# Substitutions in an antibody Fv against a DUF306 domain-containing protein

The target is a DUF306 domain-containing protein from Actinomycetes.

Target sequence: MSWHWRLEGPDGATIEPSSLGVESPPSESQGDAESWLGENWRDLLDRGVATVTLFDDDREVYGPMGLAAP

Starting Fv, numbered sequentially along each chain: VH: EVQLVESGGGLVQPGGSLRLSCAASGFTFSKHVMNWVRQAPGKGLEWVGEIRVKSKSYTTHYAESVKGRFTISRDDSKNSLYLQMNSLKTEDTAVYYCAREKVEFDGGPSLSVLLDPWGQGTTVTVSS VL: DIVMTQTPLSLSVTPGQPASISCKSSQSGLAIVIAKYLNWVLQKPGQSPQRLIYEVSKRDSGVPDRFSGSGSGTDFTLKISRVEAEDVGVYYCMQALRHPTFGQGTKLEIK

Predicted structure:
């Protein structure tokens, strides 16, 4: 199980977590991935992330989900 | 049932110290940013400070009115949040609430942030 | 800090009549982002605060549809289309973008 978030900037370009200095280890469950976002969303927003999309391995679960108002 | 219960309030003289506790239950306490908010008698709500989670090194932030006098800490093994108040002033008289930062996911394109729940509060009175 | 300014500070309303509360934020450069995290909170007499509205206009679960929120930029409004006796209390606007900050509160009473 590899639950993770895809991070995108305002232009829709994918941002690697390492380029932001944010640890984003894969999670074992959806709940753990959501908890990680709850811990990190302000840092992501401050560092230029516009949207996040949740994946279970290669399967898109939901998103893109905005961190700022549209 | 998600609950926060504050304790440790009381009467204290100016210049004194007091430690408040907030006991959490019904949720994974260690995963949430926690806040203290106070309400002076007949006044509005005032944010006091926050403490972030372990993955953010338990970083704290404070309102300017309390910076240097108040210290927020947490013990994730006891599901407990604390507020150490030193050099108390009469203007610190208030009901003190602990509140959980909740980040909600609606399964769609939206994320929202709120304080939920709030405790029922503990009263601190600073007077001669 | 982001300062939230509410008007009026007090309302006395005949049951069945509308009420309107204004809230303005100090941070015009953050206006787009503040709306995402703009909440309205009600503190009923003798109770802890509870959320009514989030993200400017979205009602929390169980909040009657007579409550509505609107606004953009730095200006936000809470409206109650028909005030009922259970609506008494103090209403706060609150932003959660940074650390939480609250308006001064608007006390709603029935006359």
């Amino acid at each position: 199980m590899s639950w993770h978030w895809r991070l995108e900037g305002p232009d829709g370009a994918t941002i690697e977590p390492s380029s932001l200095g944010v640890e984003s280890p894969p999670s074992e469950s959806q709940g753990d991935a959501e908890s990680w976002l709850g811990e990190n969303w302000r840092d992501l927003l401050d560092r230029g992330v516009a949207t996040v999309t949740l994946f279970d391995d290669d399967r898109e679960v939901y998103g893109p989900m905005g961190l700022a108002a549209p | 049932e998600v609950q926060l219960v504050e304790s440790g309030g009381g009467l204290v003289q100016p210049g004194g110290s007091l430690r408040l506790s907030c006991a959490a239950s019904g949720f994974t306490f260690s995963k949430h940013v926690m806040n203290w908010v106070r309400q002076a008698p007949g006044k509005g709500l005032e944010w006091v400070g926050e403490i972030r989670v372990k993955s953010k090194s338990y970083t704290t932030h404070y309102a300017e009115s309390v910076k240097g006098r108040f210290t927020i800490s947490r013990d994730d093994s006891k599901n407990s949040l604390y507020l150490q108040m030193n050099s108390l002033k009469t203007e610190d008289t208030a009901v003190y609430y602990c509140a959980r930062e909740k980040v909600e996911f609606d399964g769609g394109p939206s994320l929202s942030v709120l304080l939920d729940p709030w405790g029922q509060g503990t009263t601190v009175t600073v007077s001669s | 800090d982001i300062v939230m300014t509410q008007t009026p500070l007090s309302l006395s309303v005949t049951p069945g009549q509308p009420a309107s509360i204004s809230c303005k934020s100090s941070q015009s450069g953050l206006a787009i982002v503040i709306a995402k995290y703009l909440n309205w909170v009600l503190q009923k007499p003798g109770q802890s605060p509870q959320r009514l509205i989030y993200e400017v206009s979205k009602r929390d679960s169980g909040v009657p549809d007579r409550f509505s929120g609107s606004g953009s930029g730095t200006d936000f409004t809470l409206k109650i289309s028909r005030v009922e006796a259970e609506d008494v209390g103090v209403y706060y606007c609150m932003q959660a973008l940074r650390h939480p900050t609250f308006g001064q509160g608007t006390k709603l009473e029935i006359k």

Every structure and outcome here is predicted, and nothing rests on measured binding.

## VH S110->V

The first parent, or best design so far, is the starting Fv, whose VH S110 in CDR-H3 grazes target M65. With valine there, predicted binding is level with the parent's.

Valine brushes target M65 and G66, while VH V103 loses its packing against target G38. The new contacts seem too light to add anything, and serine stays.

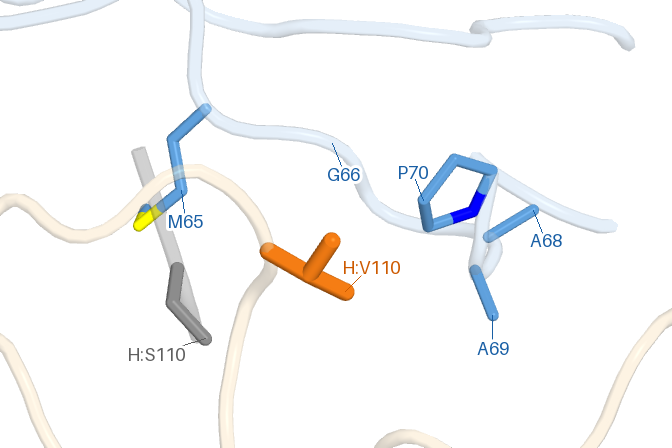
VH S110->V near target M65, G66, A68 and A69, with the old side chain gray, the new one orange and target residues blue. Dashes in these pictures mark polar contacts in a single prediction; a bond that most other predictions lack is treated as absent in the text.

## VH F105->V

VH F105 in CDR-H3 rests against target E34, L37 and M65. If it becomes valine, the Fv is expected to bind less strongly.

The mutant cannot be placed reliably on the target, so its contacts are unknown. Valine is hydrophobic but probably too short to cover the surface the ring spans. Phenylalanine stays.

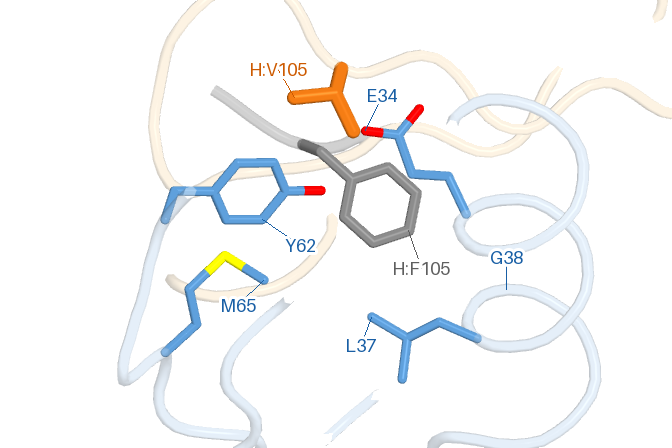
VH F105->V beside target E34, L37, G38, Y62 and M65.

## VH E101->D

VH E101 in CDR-H3 forms a salt bridge with target R42. As I read the prediction, aspartate here is a loss for binding.

No dependable bound arrangement emerges. Aspartate keeps the charge but is one methylene shorter, which suggests that the salt bridge needs glutamate's reach. The parent is retained.

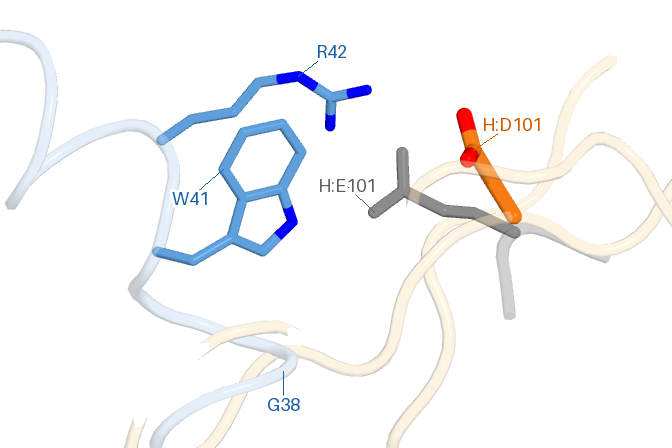
VH E101->D, laid onto the parent's pose, with target G38, W41 and R42.

## VH F105->R

This substitution puts arginine in place of the ring lying on target E34, L37 and M65. The mutant is predicted to perform worse than the parent.

Its position on the target is uncertain. Arginine could in principle pair with target E34, but a charge beside the nonpolar L37 and M65 likely costs more than that would return. The substitution is dropped.

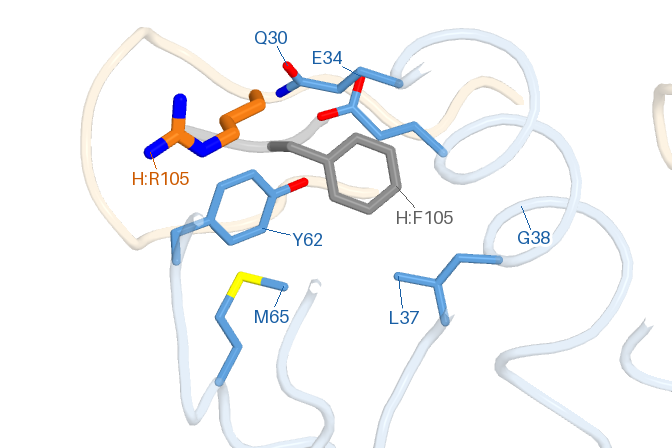
VH F105->R among target Q30, E34, L37, Y62 and M65.

## VH V33->L

VH V33 in CDR-H1 makes no consistent contact with the target. With leucine there, the computed result is a gain over the parent.

Leucine just reaches target R42. The longer side chain may fill space beside that arginine, though so light a contact is only a partial explanation. This mutant becomes the parent.

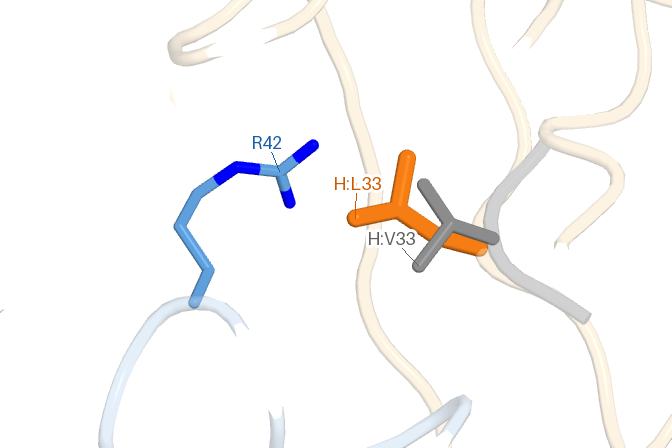
VH V33->L next to target R42.

## VH G108->W

VH G108 in CDR-H3 skims target Y62 and M65. Given tryptophan here, the Fv is predicted to bind less strongly.

The indole does pack against target Y62, so an added contact need not mean a better design. The loop may depend on glycine's small size or backbone freedom. Glycine stays.

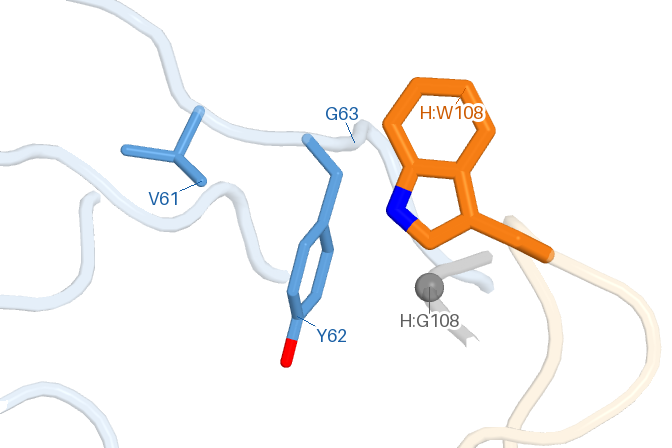
VH G108->W alongside target V61, Y62 and G63.

## VH G108->I

Isoleucine now replaces the same glycine at the edge of target Y62 and M65. I read this as a predicted loss for binding.

Isoleucine finds no lasting target contact. With both an aromatic and a branched side chain faring poorly, the likely need is for a compact, flexible residue. The parent is unchanged.

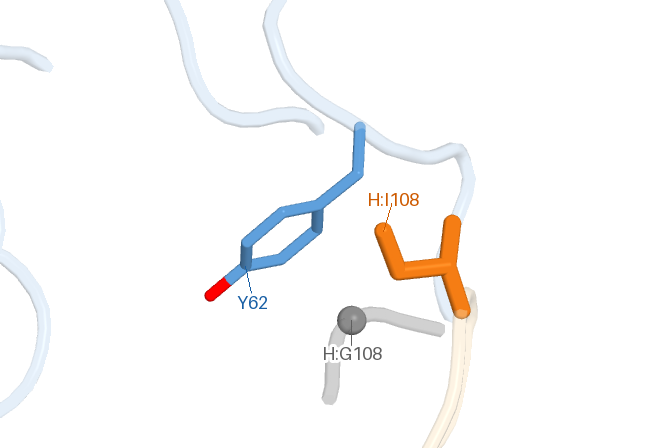
VH G108->I near target Y62.

## VH F105->N

Asparagine replaces the phenylalanine that covers target E34, L37 and M65. In the predictions, this form performs far worse than the parent.

There is no trustworthy bound structure to inspect. Small and polar, asparagine offers neither the ring's breadth nor its hydrophobicity, which may explain why it fares worse than valine or arginine. Phenylalanine is kept.

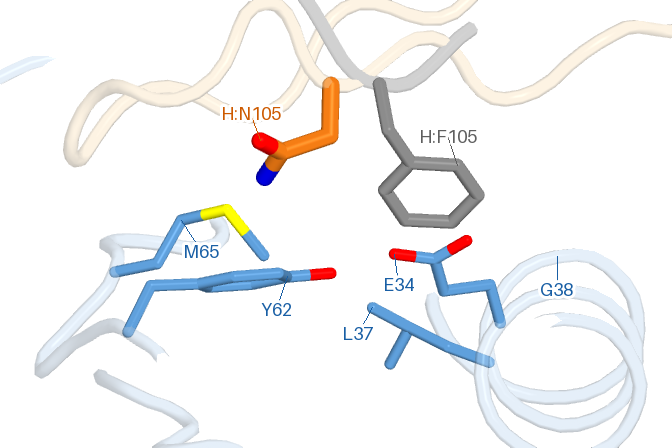
VH F105->N with target E34, L37, G38, Y62 and M65.

## VL R98->K

VL R98 in CDR-L3 forms a salt bridge with target D46. For the lysine mutant, computed binding comes out even with the parent's.

Lysine only brushes target R42 and D46. Elsewhere, VH R52 gains a hydrogen bond to the backbone of target E39, and VH L111 loses its packing on target L37. The salt bridge may be dispensable, or these shifts may cancel. Arginine stays.

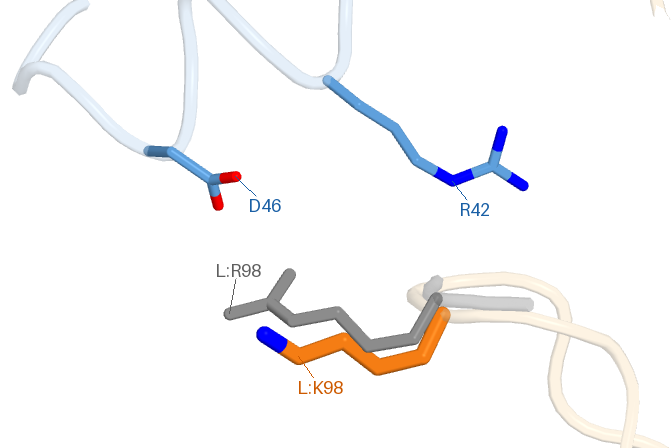
VL R98->K beside target R42 and D46.

## VL V33->S

VL V33 in CDR-L1 sits against target A68. If it becomes serine, the Fv is expected to bind more strongly.

Serine gives up that packing and lightly touches target A69, while neighbouring VL I32 settles onto target L45. A smaller, polar residue may let the loop sit more comfortably, though the contacts alone do not establish the cause. The substitution joins VH V33->L in the parent.

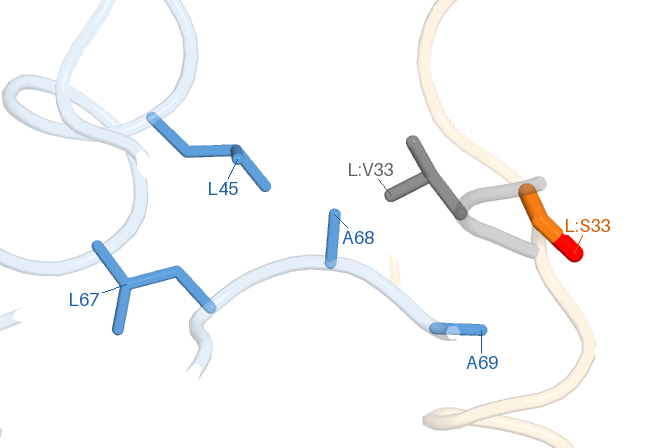
VL V33->S near target L45, L67, A68 and A69.

## VL I32->M

VL I32 in CDR-L1 now lies against target L45. Going by the prediction, methionine here makes little difference to binding.

Methionine leaves target L45 and grazes A69, and VH K31 loses a salt bridge with target D32. Neither lost contact appears essential. Isoleucine is retained.

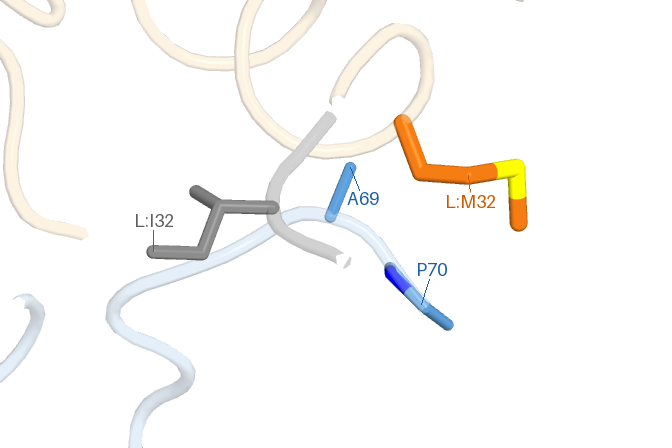
VL I32->M, with the parent laid onto the mutant's pose, near target A69 and P70.

## VH K56->N

VH K56 in CDR-H2 packs against and hydrogen-bonds to target N40, and forms a salt bridge with target D43. The asparagine form is predicted to perform far worse than the parent.

Asparagine keeps the hydrogen bond and touches target D43, but has no charge to pair with it. VH R52 also loses its bridge to that aspartate, and VH K31 parts from target D32 and S35. New packing by VH K31 on target E39, and by VH L33 on target E39 and R42, does not compensate. The lost charge pairs probably drive the decline, and lysine stays.

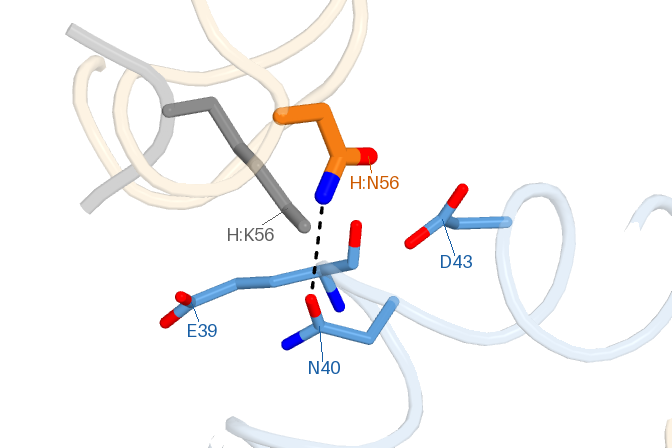
VH K56->N with target E39, N40 and D43.

## VH P109->L

VH P109 in CDR-H3 makes glancing contact with target M65. With leucine in its place, modelled binding improves on the parent's.

Leucine touches target M65 just as lightly, so the contacts do not explain the gain. Releasing proline's backbone constraint is one possibility. This mutant becomes the parent.

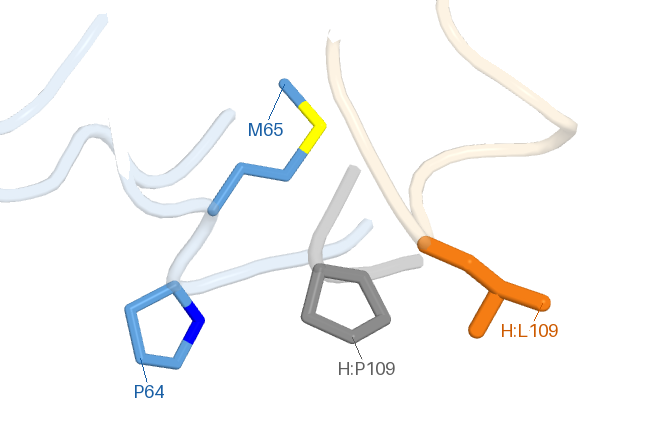
VH P109->L beside target P64 and M65.

## VH S110->Y

VH S110, now next to that leucine, still grazes target M65. Changing it to tyrosine is predicted to weaken binding.

The ring makes no firmer contact with target M65, and VL K36 loses its packing on target A68. Since valine is tolerated in the starting Fv, tyrosine's greater bulk may be what disturbs the fit. Serine stays.

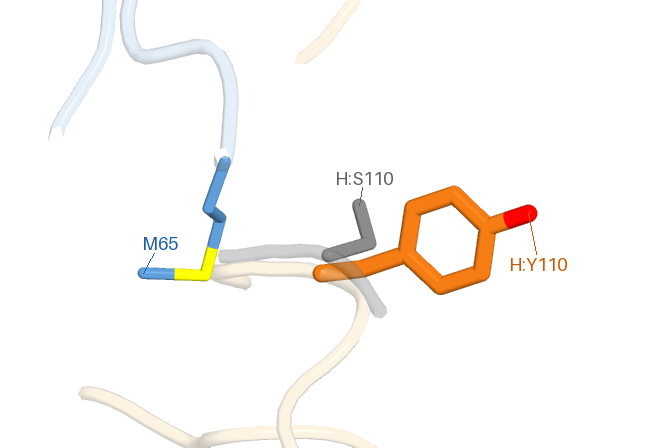
VH S110->Y next to target M65.

## VL I32->V

Valine shortens the isoleucine that rests on target L45. I read the predicted effect on binding as neutral.

Valine packs against target L45 and A68, and VL R98 gains a backbone hydrogen bond to target R42, without a net benefit. The position seems to accept several hydrophobic side chains. The parent is kept.

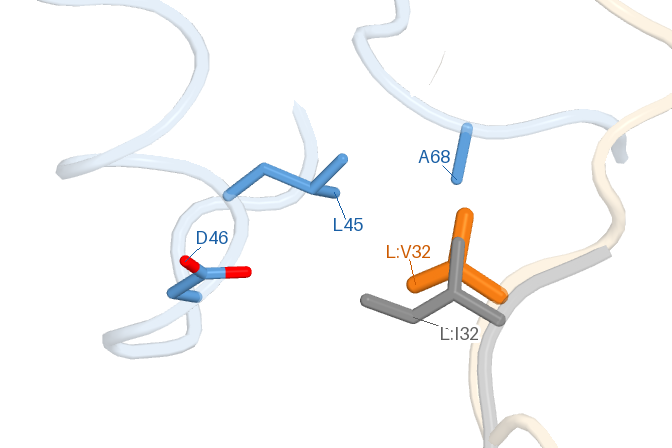
VL I32->V near target L45, D46 and A68.

## The final design

The best design carries VH V33->L + VH P109->L + VL V33->S and is predicted to bind far better than the starting Fv.

Final sequence: VH: EVQLVESGGGLVQPGGSLRLSCAASGFTFSKHLMNWVRQAPGKGLEWVGEIRVKSKSYTTHYAESVKGRFTISRDDSKNSLYLQMNSLKTEDTAVYYCAREKVEFDGGLSLSVLLDPWGQGTTVTVSS VL: DIVMTQTPLSLSVTPGQPASISCKSSQSGLAISIAKYLNWVLQKPGQSPQRLIYEVSKRDSGVPDRFSGSGSGTDFTLKISRVEAEDVGVYYCMQALRHPTFGQGTKLEIK

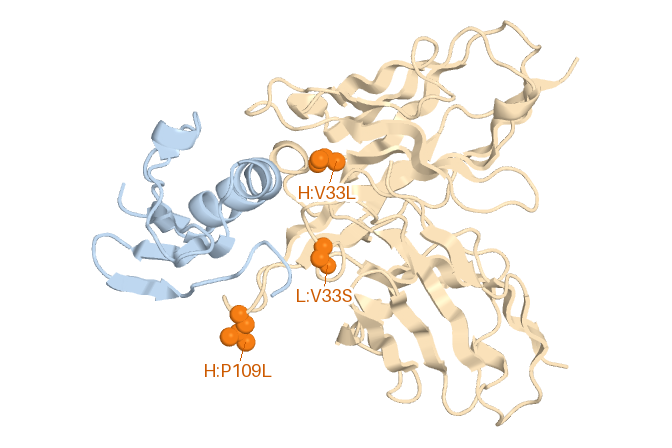
The whole final complex, with the target pale blue, the Fv pale orange and side chains that differ from the start as orange spheres.

## What this target wants from a binder

The predictions favor a broad hydrophobic ring at VH 105 over target E34, L37 and M65, glutamate at VH 101 reaching target R42, and positive charges at VH 52 and 56 facing target D43.

Other contacts in the confidently modelled interface are untested by substitution. VH V53 and S55 meet target E39, VH L111 meets target L37, and VH V113 and VL Y37 lie against target W41. VL K36 and Y37 hold the target loop around L67, while VL A96 and L97 make backbone hydrogen bonds to target R42.

The predicted gains come from lightly contacting positions: leucine at VH 33 and VH 109, and serine at VL 33. There is latitude for methionine or valine at VL 32, lysine at VL 98 and valine at VH 110. The predictions disfavor small or charged replacements for VH F105, shortening VH E101, removing the charge of VH K56, large side chains in place of VH G108, and tyrosine at VH 110.